User: The target is a DUF4286 family protein from unclassified Dysgonomonas.

Target sequence: MFIYNTTFHIDDDILDDGLVFLKKVYIPQALVSGELYEARLSFIHHQHEESGSSFSLQFRTQSVEDLNNWAQTDGFILQQKMVELFGNKMTGFNTLLEEIDFYK

Starting binder: SSALRYLRDVLEKAIEEAEQGNPEAIEKAEEAFEFMAENGIGMDDLGMTEEDEKELDRLIAQLMELNQRFLQQQIRMVEAAKKNQ

Structure prediction before any mutation:
Amino acid sequence: MFIYNTTFHIDDDILDDGLVFLKKVYIPQALVSGELYEARLSFIHHQHEESGSSFSLQFRTQSVEDLNNWAQTDGFILQQKMVELFGNKMTGFNTLLEEIDFYK
Amino acid sequence: SSALRYLRDVLEKAIEEAEQGNPEAIEKAEEAFEFMAENGIGMDDLGMTEEDEKELDRLIAQLMELNQRFLQQQIRMVEAAKKNQ
């Protein structure tokens, strides 16, 4: 089991538009194929919270093959949309996590 | 501004290193954005001209493309590790 995390940094002057994009465009389209599931969008708190807008978006995926297929299709399209809409004002940095154990 | 120069220098170096195959290059670029966020420095604070904004847009687009290439590399490394088990 893997977790695909993207850390987004969204400039304050487009914060509302960036969040609408994540909630209404990115997440719904990312989930369509079923290769990614269980989306979790989290705000990242910094010591200077009034001045930063960073978010973690995590999806589960069963295999790196599924993630690779998604990244080459929906992931590619979504990245192009983000760059076209927001330019330098929104960035995303990808991290691949492998779930070692799950504890309840 | 000095913050703009810092950001551009870090991004240009990260792009160069990523093109050379350094897997840590993207992380260094992310640290610059984290530093700016932690210090309350937004893009509006950089004093960018229109030309500065266009250049930064190009650097960010290039960085995001390289970020996707490194995701592919991470995937291949996981595949190789699984086959050796």
């Amino acid at each position: 089991m893997f977790i695909y995390n993207t850390t987004f940094h969204i400039d304050d002057d487009i914060l509302d538009d960036g969040l609408v994009f994540l909630k209404k465009v990115y997440i719904p389209q990312a989930l369509v194929s079923g290769e990614l599931y269980e989306a979790r969008l989290s705000f990242i708190h910094h010591q200077h919270e009034e001045s930063g807008s960073s978010f973690s978006l995590q999806f589960r995926t069963q295999s790196v093959e599924d993630l690779n297929n998604w990244a080459q299709t929906d992931g590619f399209i979504l990245q192009q949309k983000m760059v076209e809409l927001f330019g330098n004002k929104m960035t995303g940095f990808n991290t691949l996590l492998e779930e070692i154990d799950f504890y309840k | 501004s000095s913050a703009l120069r810092y950001l551009r220098d870090v991004l240009e170096k990260a792009i160069e290193e990523a093109e050379q195959g350094n897997p840590e290059a993207i992380e260094k670029a992310e640290e610059a954005f984290e530093f700016m966020a932690e210090n309350g420095i937004g893009m509006d604070d950089l004093g960018m001209t229109e030309e500065d904004e266009k250049e930064l847009d190009r650097l960010i687009a290039q960085l995001m493309e390289l970020n996707q290439r490194f995701l592919q590399q991470q995937i291949r490394m996981v595949e190789a590790a699984k086959k050796n088990q």

All structures and binding effects here are model predictions, not experimental findings.

What does N67D do to the binder?

Advisor: It is predicted to strengthen binding greatly. Asn67, in the binder's third helix, hydrogen-bonds to the backbone of target Gly92. Asp67 instead packs against Phe93 and hydrogen-bonds to Asn94, including its backbone. A carboxylate is a good acceptor, which probably suits the donors on this strand. This design becomes the reference.

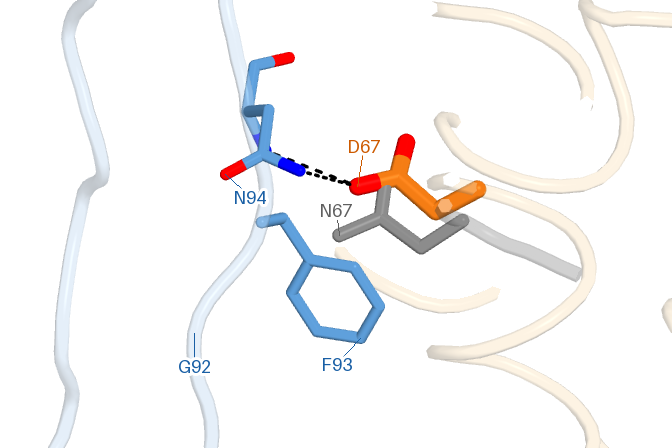
N67D near target Gly92, Phe93 and Asn94, with the old side chain gray, the new one orange and the target's residues blue. Here and below, any dashes link polar atoms that lie close in one sampled model; only those that persist from model to model count as bonds in the text.

User: What about E53N with V78I?

Advisor: Predicted binding is stronger, and both substitutions carry forward. On the third helix, Glu53 only grazes the target's loop residue Asn88, whereas Asn53 hydrogen-bonds to it. Ile78 keeps the valine's contacts with target Phe2 and Val64 while offering more hydrophobic surface. Binder Gln68 also gains a hydrogen bond to target Tyr4. Either substitution could be responsible.

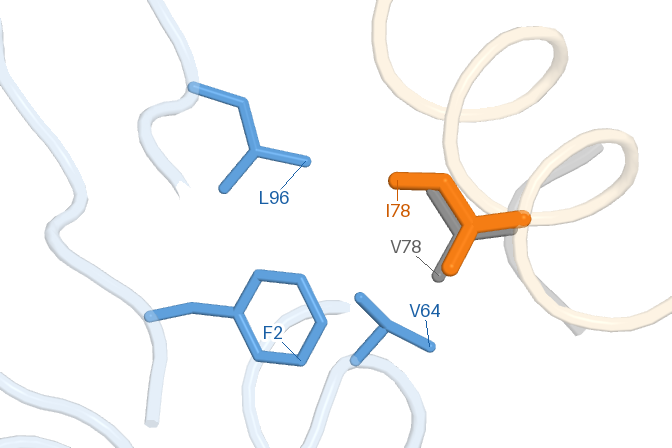
V78I beside target Phe2, Val64 and Leu96.

User: How do L56N and Q72H fare together?

Advisor: They are predicted to weaken binding severely, so the reference stands. Binder Leu56 packs against target Asn88, while binder Gln72 only brushes the target's Asn68 and Gln72. The variant has no reliable placement, leaving its contacts unknown. Losing the leucine's packing is a plausible cause, but this pair cannot establish that.

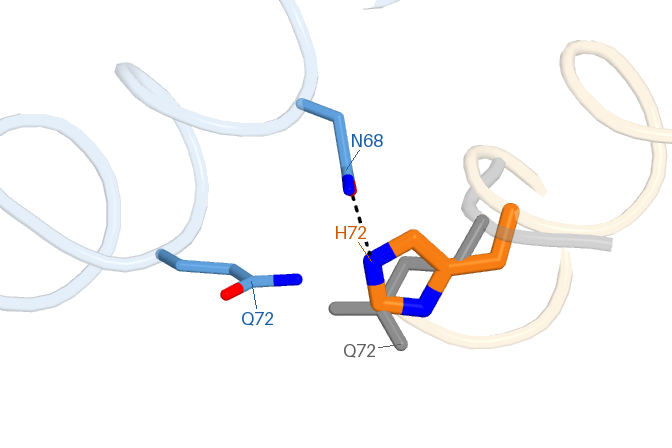
Q72H with the target's Asn68 and Gln72.

User: And F33N with A61K?

Advisor: This design is predicted to bind far worse and is set aside. In the reference, Phe33 on the second helix rests against target Phe93, and Ala61 on the third meets target Val83. No dependable complex emerges for the variant. Removing an aromatic ring or crowding a lysine against valine could each be costly.

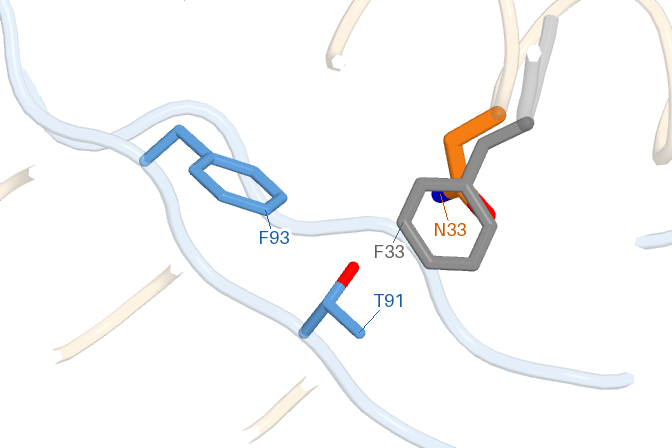
F33N near target Thr91 and Phe93.

User: What happens with M43N and N53L?

Advisor: The pair is predicted to be very damaging, and neither is kept. The binder's loop residue Met43 packs against target Asp11 and Asn88, and its backbone hydrogen-bonds to Asp11. Asparagine has less nonpolar surface, and leucine cannot reproduce Asn53's side-chain hydrogen bonding. The variant's position is too uncertain to show which matters.

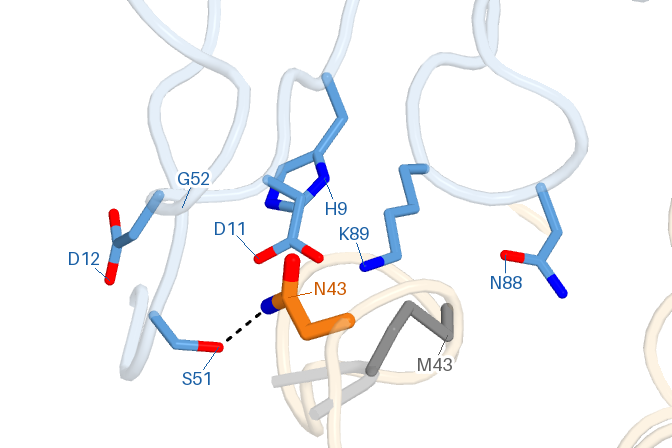
M43N among target His9, Asp11, Asp12, Ser51, Gly52, Asn88 and Lys89.

User: What does D67S do?

Advisor: Predicted binding is much weaker, so Asp67 stays. Serine makes only glancing contact with target Asn94, giving up the aspartate's hydrogen bonds and its packing against Phe93. Since asparagine also does much worse here, the site seems to need aspartate's combination of reach and charged acceptor oxygens.

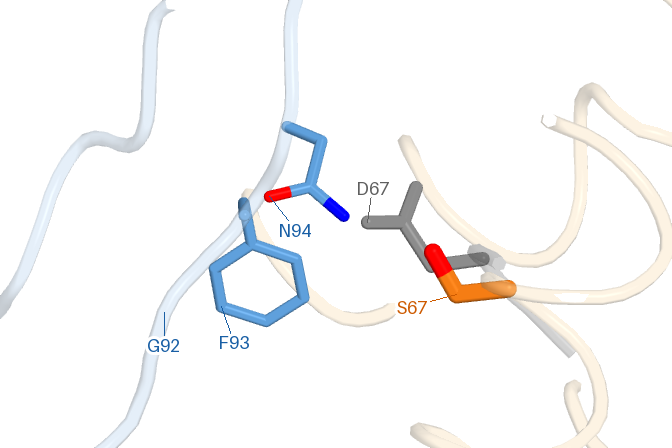
D67S beside target Gly92, Phe93 and Asn94.

User: How about N53H?

Advisor: It is predicted to bind worse, and the reference is unchanged. His53 hydrogen-bonds to target Asn88 just as Asn53 does, so the contacts do not explain the decline. The bulkier ring may fit less comfortably.

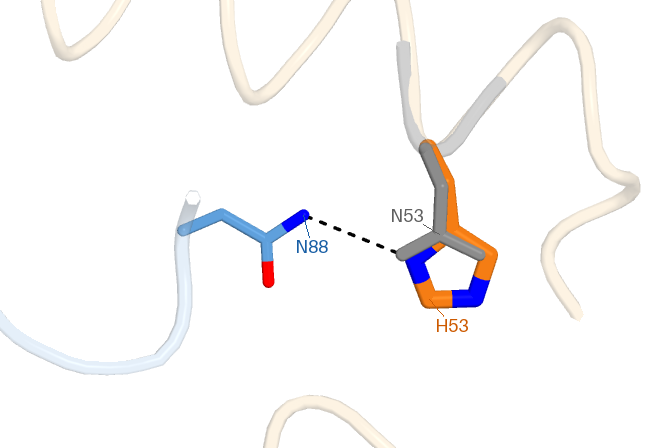
N53H next to target Asn88.

User: And N53L alone?

Advisor: It is predicted to weaken binding sharply and is dropped. Leu53 loses the hydrogen bond to target Asn88 and finds no lasting contact, while binder Met43 lets go of target Asp11. Position 53 appears to need a polar partner for Asn88. This substitution could account for the earlier result with M43N, whose own effect remains unknown.

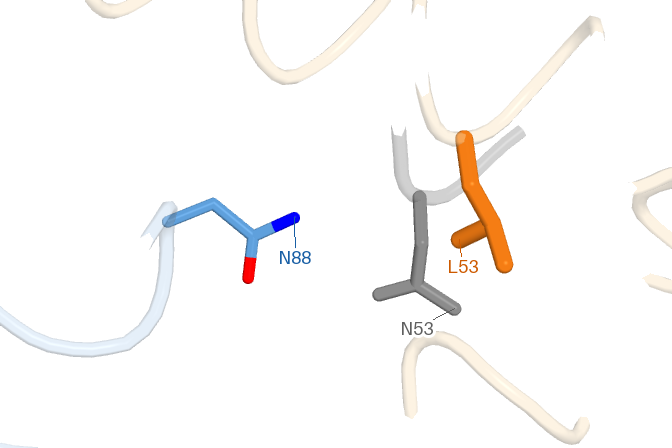
N53L next to target Asn88.

User: What comes of D52E with I60V?

Advisor: The pair is predicted to be advantageous and forms the new reference. Both positions lie on the third helix. Neither Asp52 nor Glu52 touches the target consistently, and Val60 packs against target Asn88 as Ile60 does, so the contacts leave the gain unexplained. Glutamate generally favors helices more than aspartate, and valine takes less room, but neither effect is isolated.

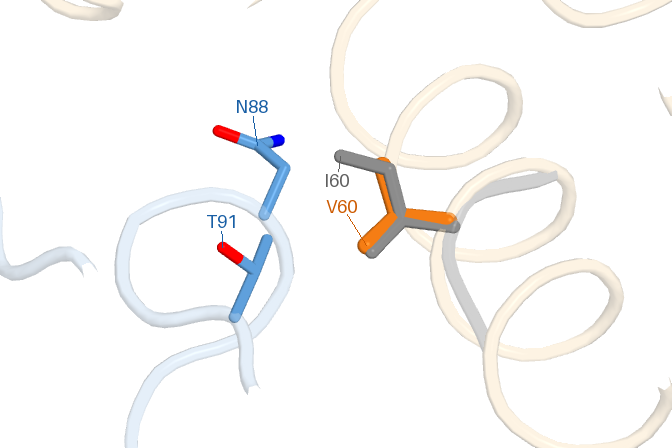
I60V near target Asn88 and Thr91.

User: What about E38L and E65W?

Advisor: Predicted binding is far weaker, so both are discarded. Leu38, on the second helix, removes Glu38's like-charge encounter with target Glu50 but makes no stable contact. On the third helix, Trp65 packs against target Gln79, which Glu65 hardly reaches. Both changes look helpful locally, so the contacts do not account for the loss.

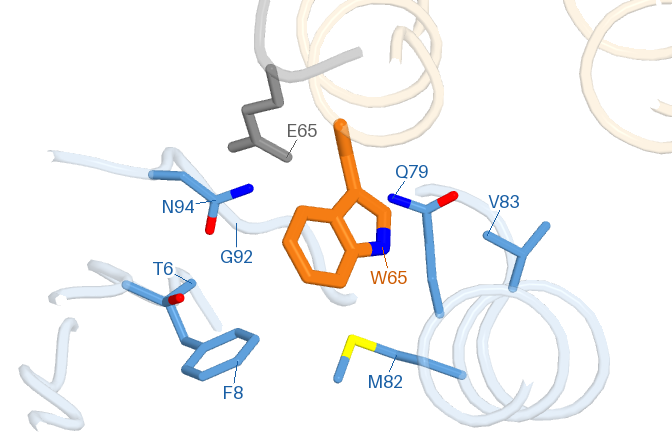
E65W, with the old binder laid onto the new pose, among target Thr6, Phe8, Gln79, Met82, Val83, Gly92 and Asn94.

User: How does N53H do alongside E79Q?

Advisor: This design is predicted to bind worse and is not adopted. His53 now only skims target Asn88 and Lys89, without Asn53's hydrogen bond. Binder Gln79 trades the glutamate's packing on target Val64 for packing and hydrogen bonding with target Glu65. N53H is unfavorable alone, so E79Q is not necessarily harmful.

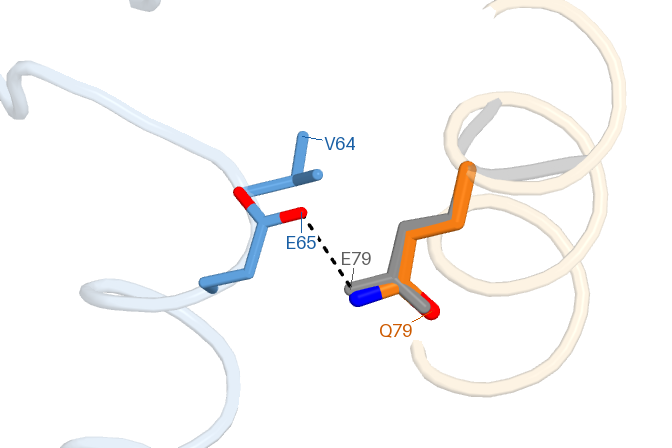
E79Q beside target Val64 and Glu65.

User: And L56Y with Q72M?

Advisor: Together they are predicted to be highly damaging, and the reference holds. Tyr56 packs against target Asn88 as the leucine does, and Met72 packs against the target's Ala71 and Gln72, where the glutamine has little contact. However, binder Gln68 loses its bond to target Tyr4, and binder Leu71 leaves target Leu96. The new side chains may shift the helix, though neither can be singled out.

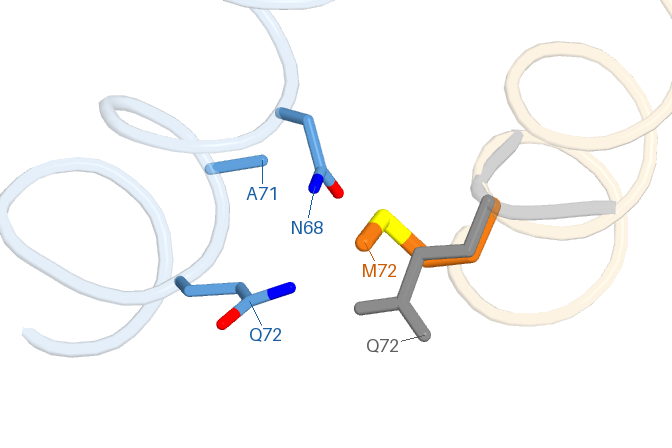
Q72M near the target's Asn68, Ala71 and Gln72.

User: What do D57E and M64S change?

Advisor: They are predicted to weaken binding greatly and are not retained. Binder Asp57 hydrogen-bonds to target Asn88, including its backbone, whereas the longer Glu57 only packs against Gly87 and Asn88. Binder Met64 lies across target Met82, Thr91, Gly92 and Phe93, and Ser64 exchanges that for a hydrogen bond to Gln79. Either loss could explain the outcome.

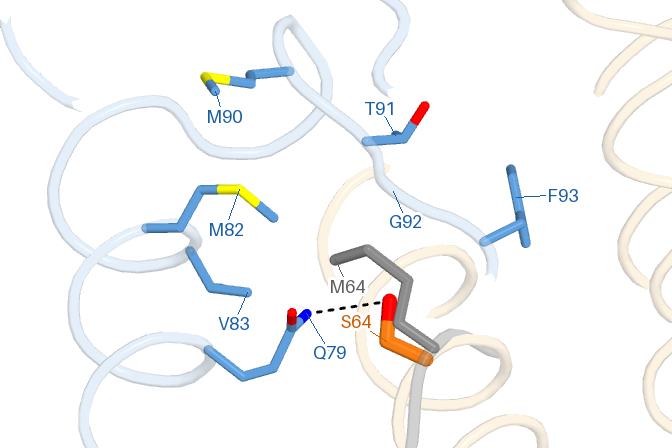
M64S among target Gln79, Met82, Val83, Met90, Thr91, Gly92 and Phe93.

User: What about I75D with K82R?

Advisor: Predicted binding is much weaker, and the reference stays. Binder Ile75 nestles against Val64, Leu67 and Asn68 on a target helix, while binder Lys82 has no persistent partner. The variant cannot be placed with confidence. Putting a charge on that largely hydrophobic patch is the likelier problem, although it is not tested separately.

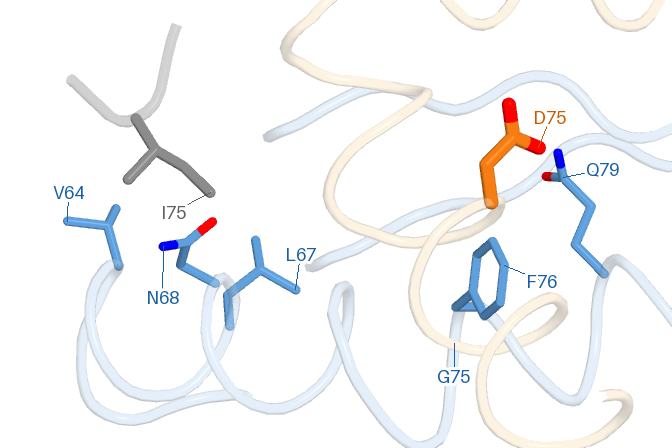
I75D, with the variant laid onto the earlier design's pose, near target Val64, Leu67, Asn68, Gly75, Phe76 and Gln79.

User: How does V60F fare?

Advisor: It is predicted to bind worse, so Val60 remains. Phe60 keeps the contact with target Asn88 and also reaches Thr91, but binder Leu71 loses its packing on target Asn94. The ring may nudge the helix away, suggesting that a compact side chain fits better.

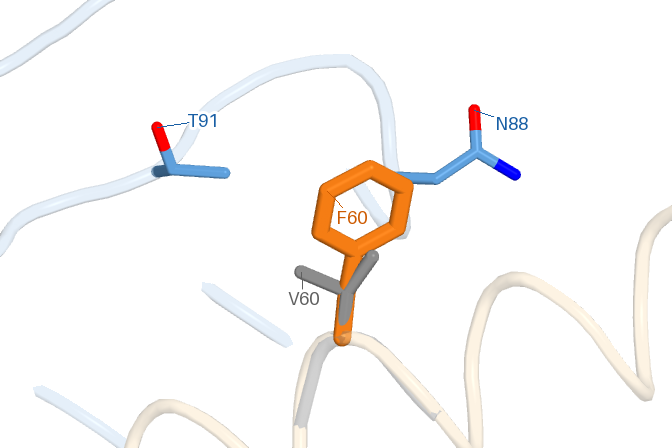
V60F beside target Asn88 and Thr91.

User: And L56N by itself?

Advisor: It is predicted to be severely damaging and is not kept. Replacing the leucine that packs against target Asn88 leaves no trustworthy binding arrangement, even without Q72H. Its nonpolar bulk probably supports that contact, the binder's own fold, or both.

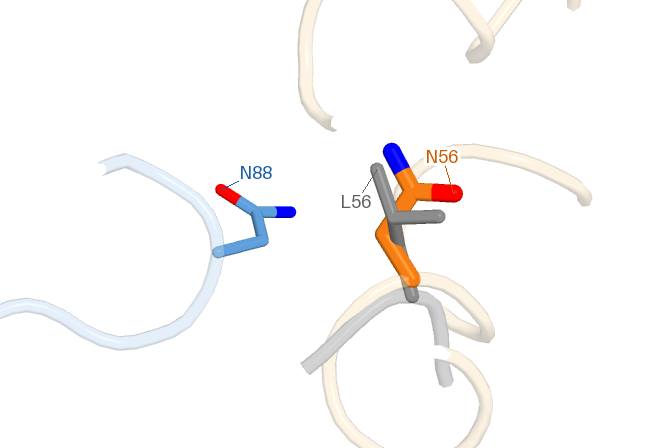
L56N next to target Asn88.

User: Which design is best overall, and what does this target want?

Advisor: The best combines N67D, E53N, V78I, D52E and I60V. It is predicted to bind far better than the starting binder, with a confidently modelled interface.

Its sequence is: SSALRYLRDVLEKAIEEAEQGNPEAIEKAEEAFEFMAENGIGMDDLGMTEEENKELDRLVAQLMELDQRFLQQQIRMIEAAKKNQ

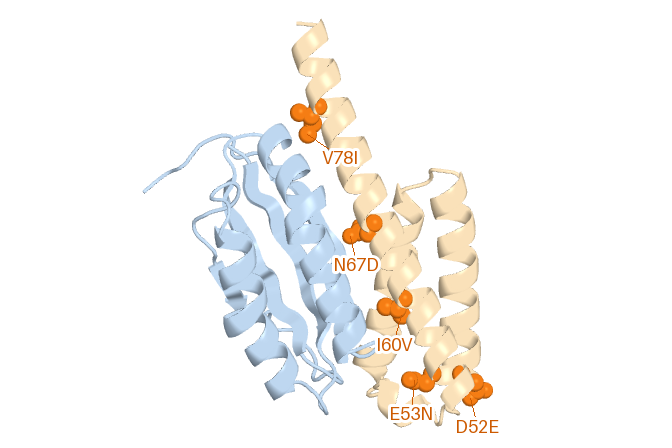
The whole final complex, with the target pale blue, the binder pale orange and side chains that differ from the start as orange spheres.

The predictions favor a binder that grips the target mainly through its third helix. The clearest preferences are aspartate at binder position 67, bonding to target Asn94, and a cluster around target Asn88: asparagine at 53 for hydrogen bonding, leucine at 56 for packing and a compact hydrophobic residue at 60.

With less direct evidence, they favor keeping binder Asp57 against Asn88, Met64 across the target's Met82 and Thr91 to Phe93, and Phe33 and Ala61 against Phe93 and Val83. Farther along, binder Gln68 bonds to target Tyr4, while hydrophobic Leu71, Ile75 and Ile78 cover target Leu96, Val64 and Phe2.

They disfavor serine or asparagine at binder position 67, leucine or histidine at 53, asparagine at 56 and phenylalanine at 60. Polar replacements at 33, 64 and 75 also look risky, though each appears only in a pair. Added bulk deserves caution, since a new local contact can accompany weaker predicted binding.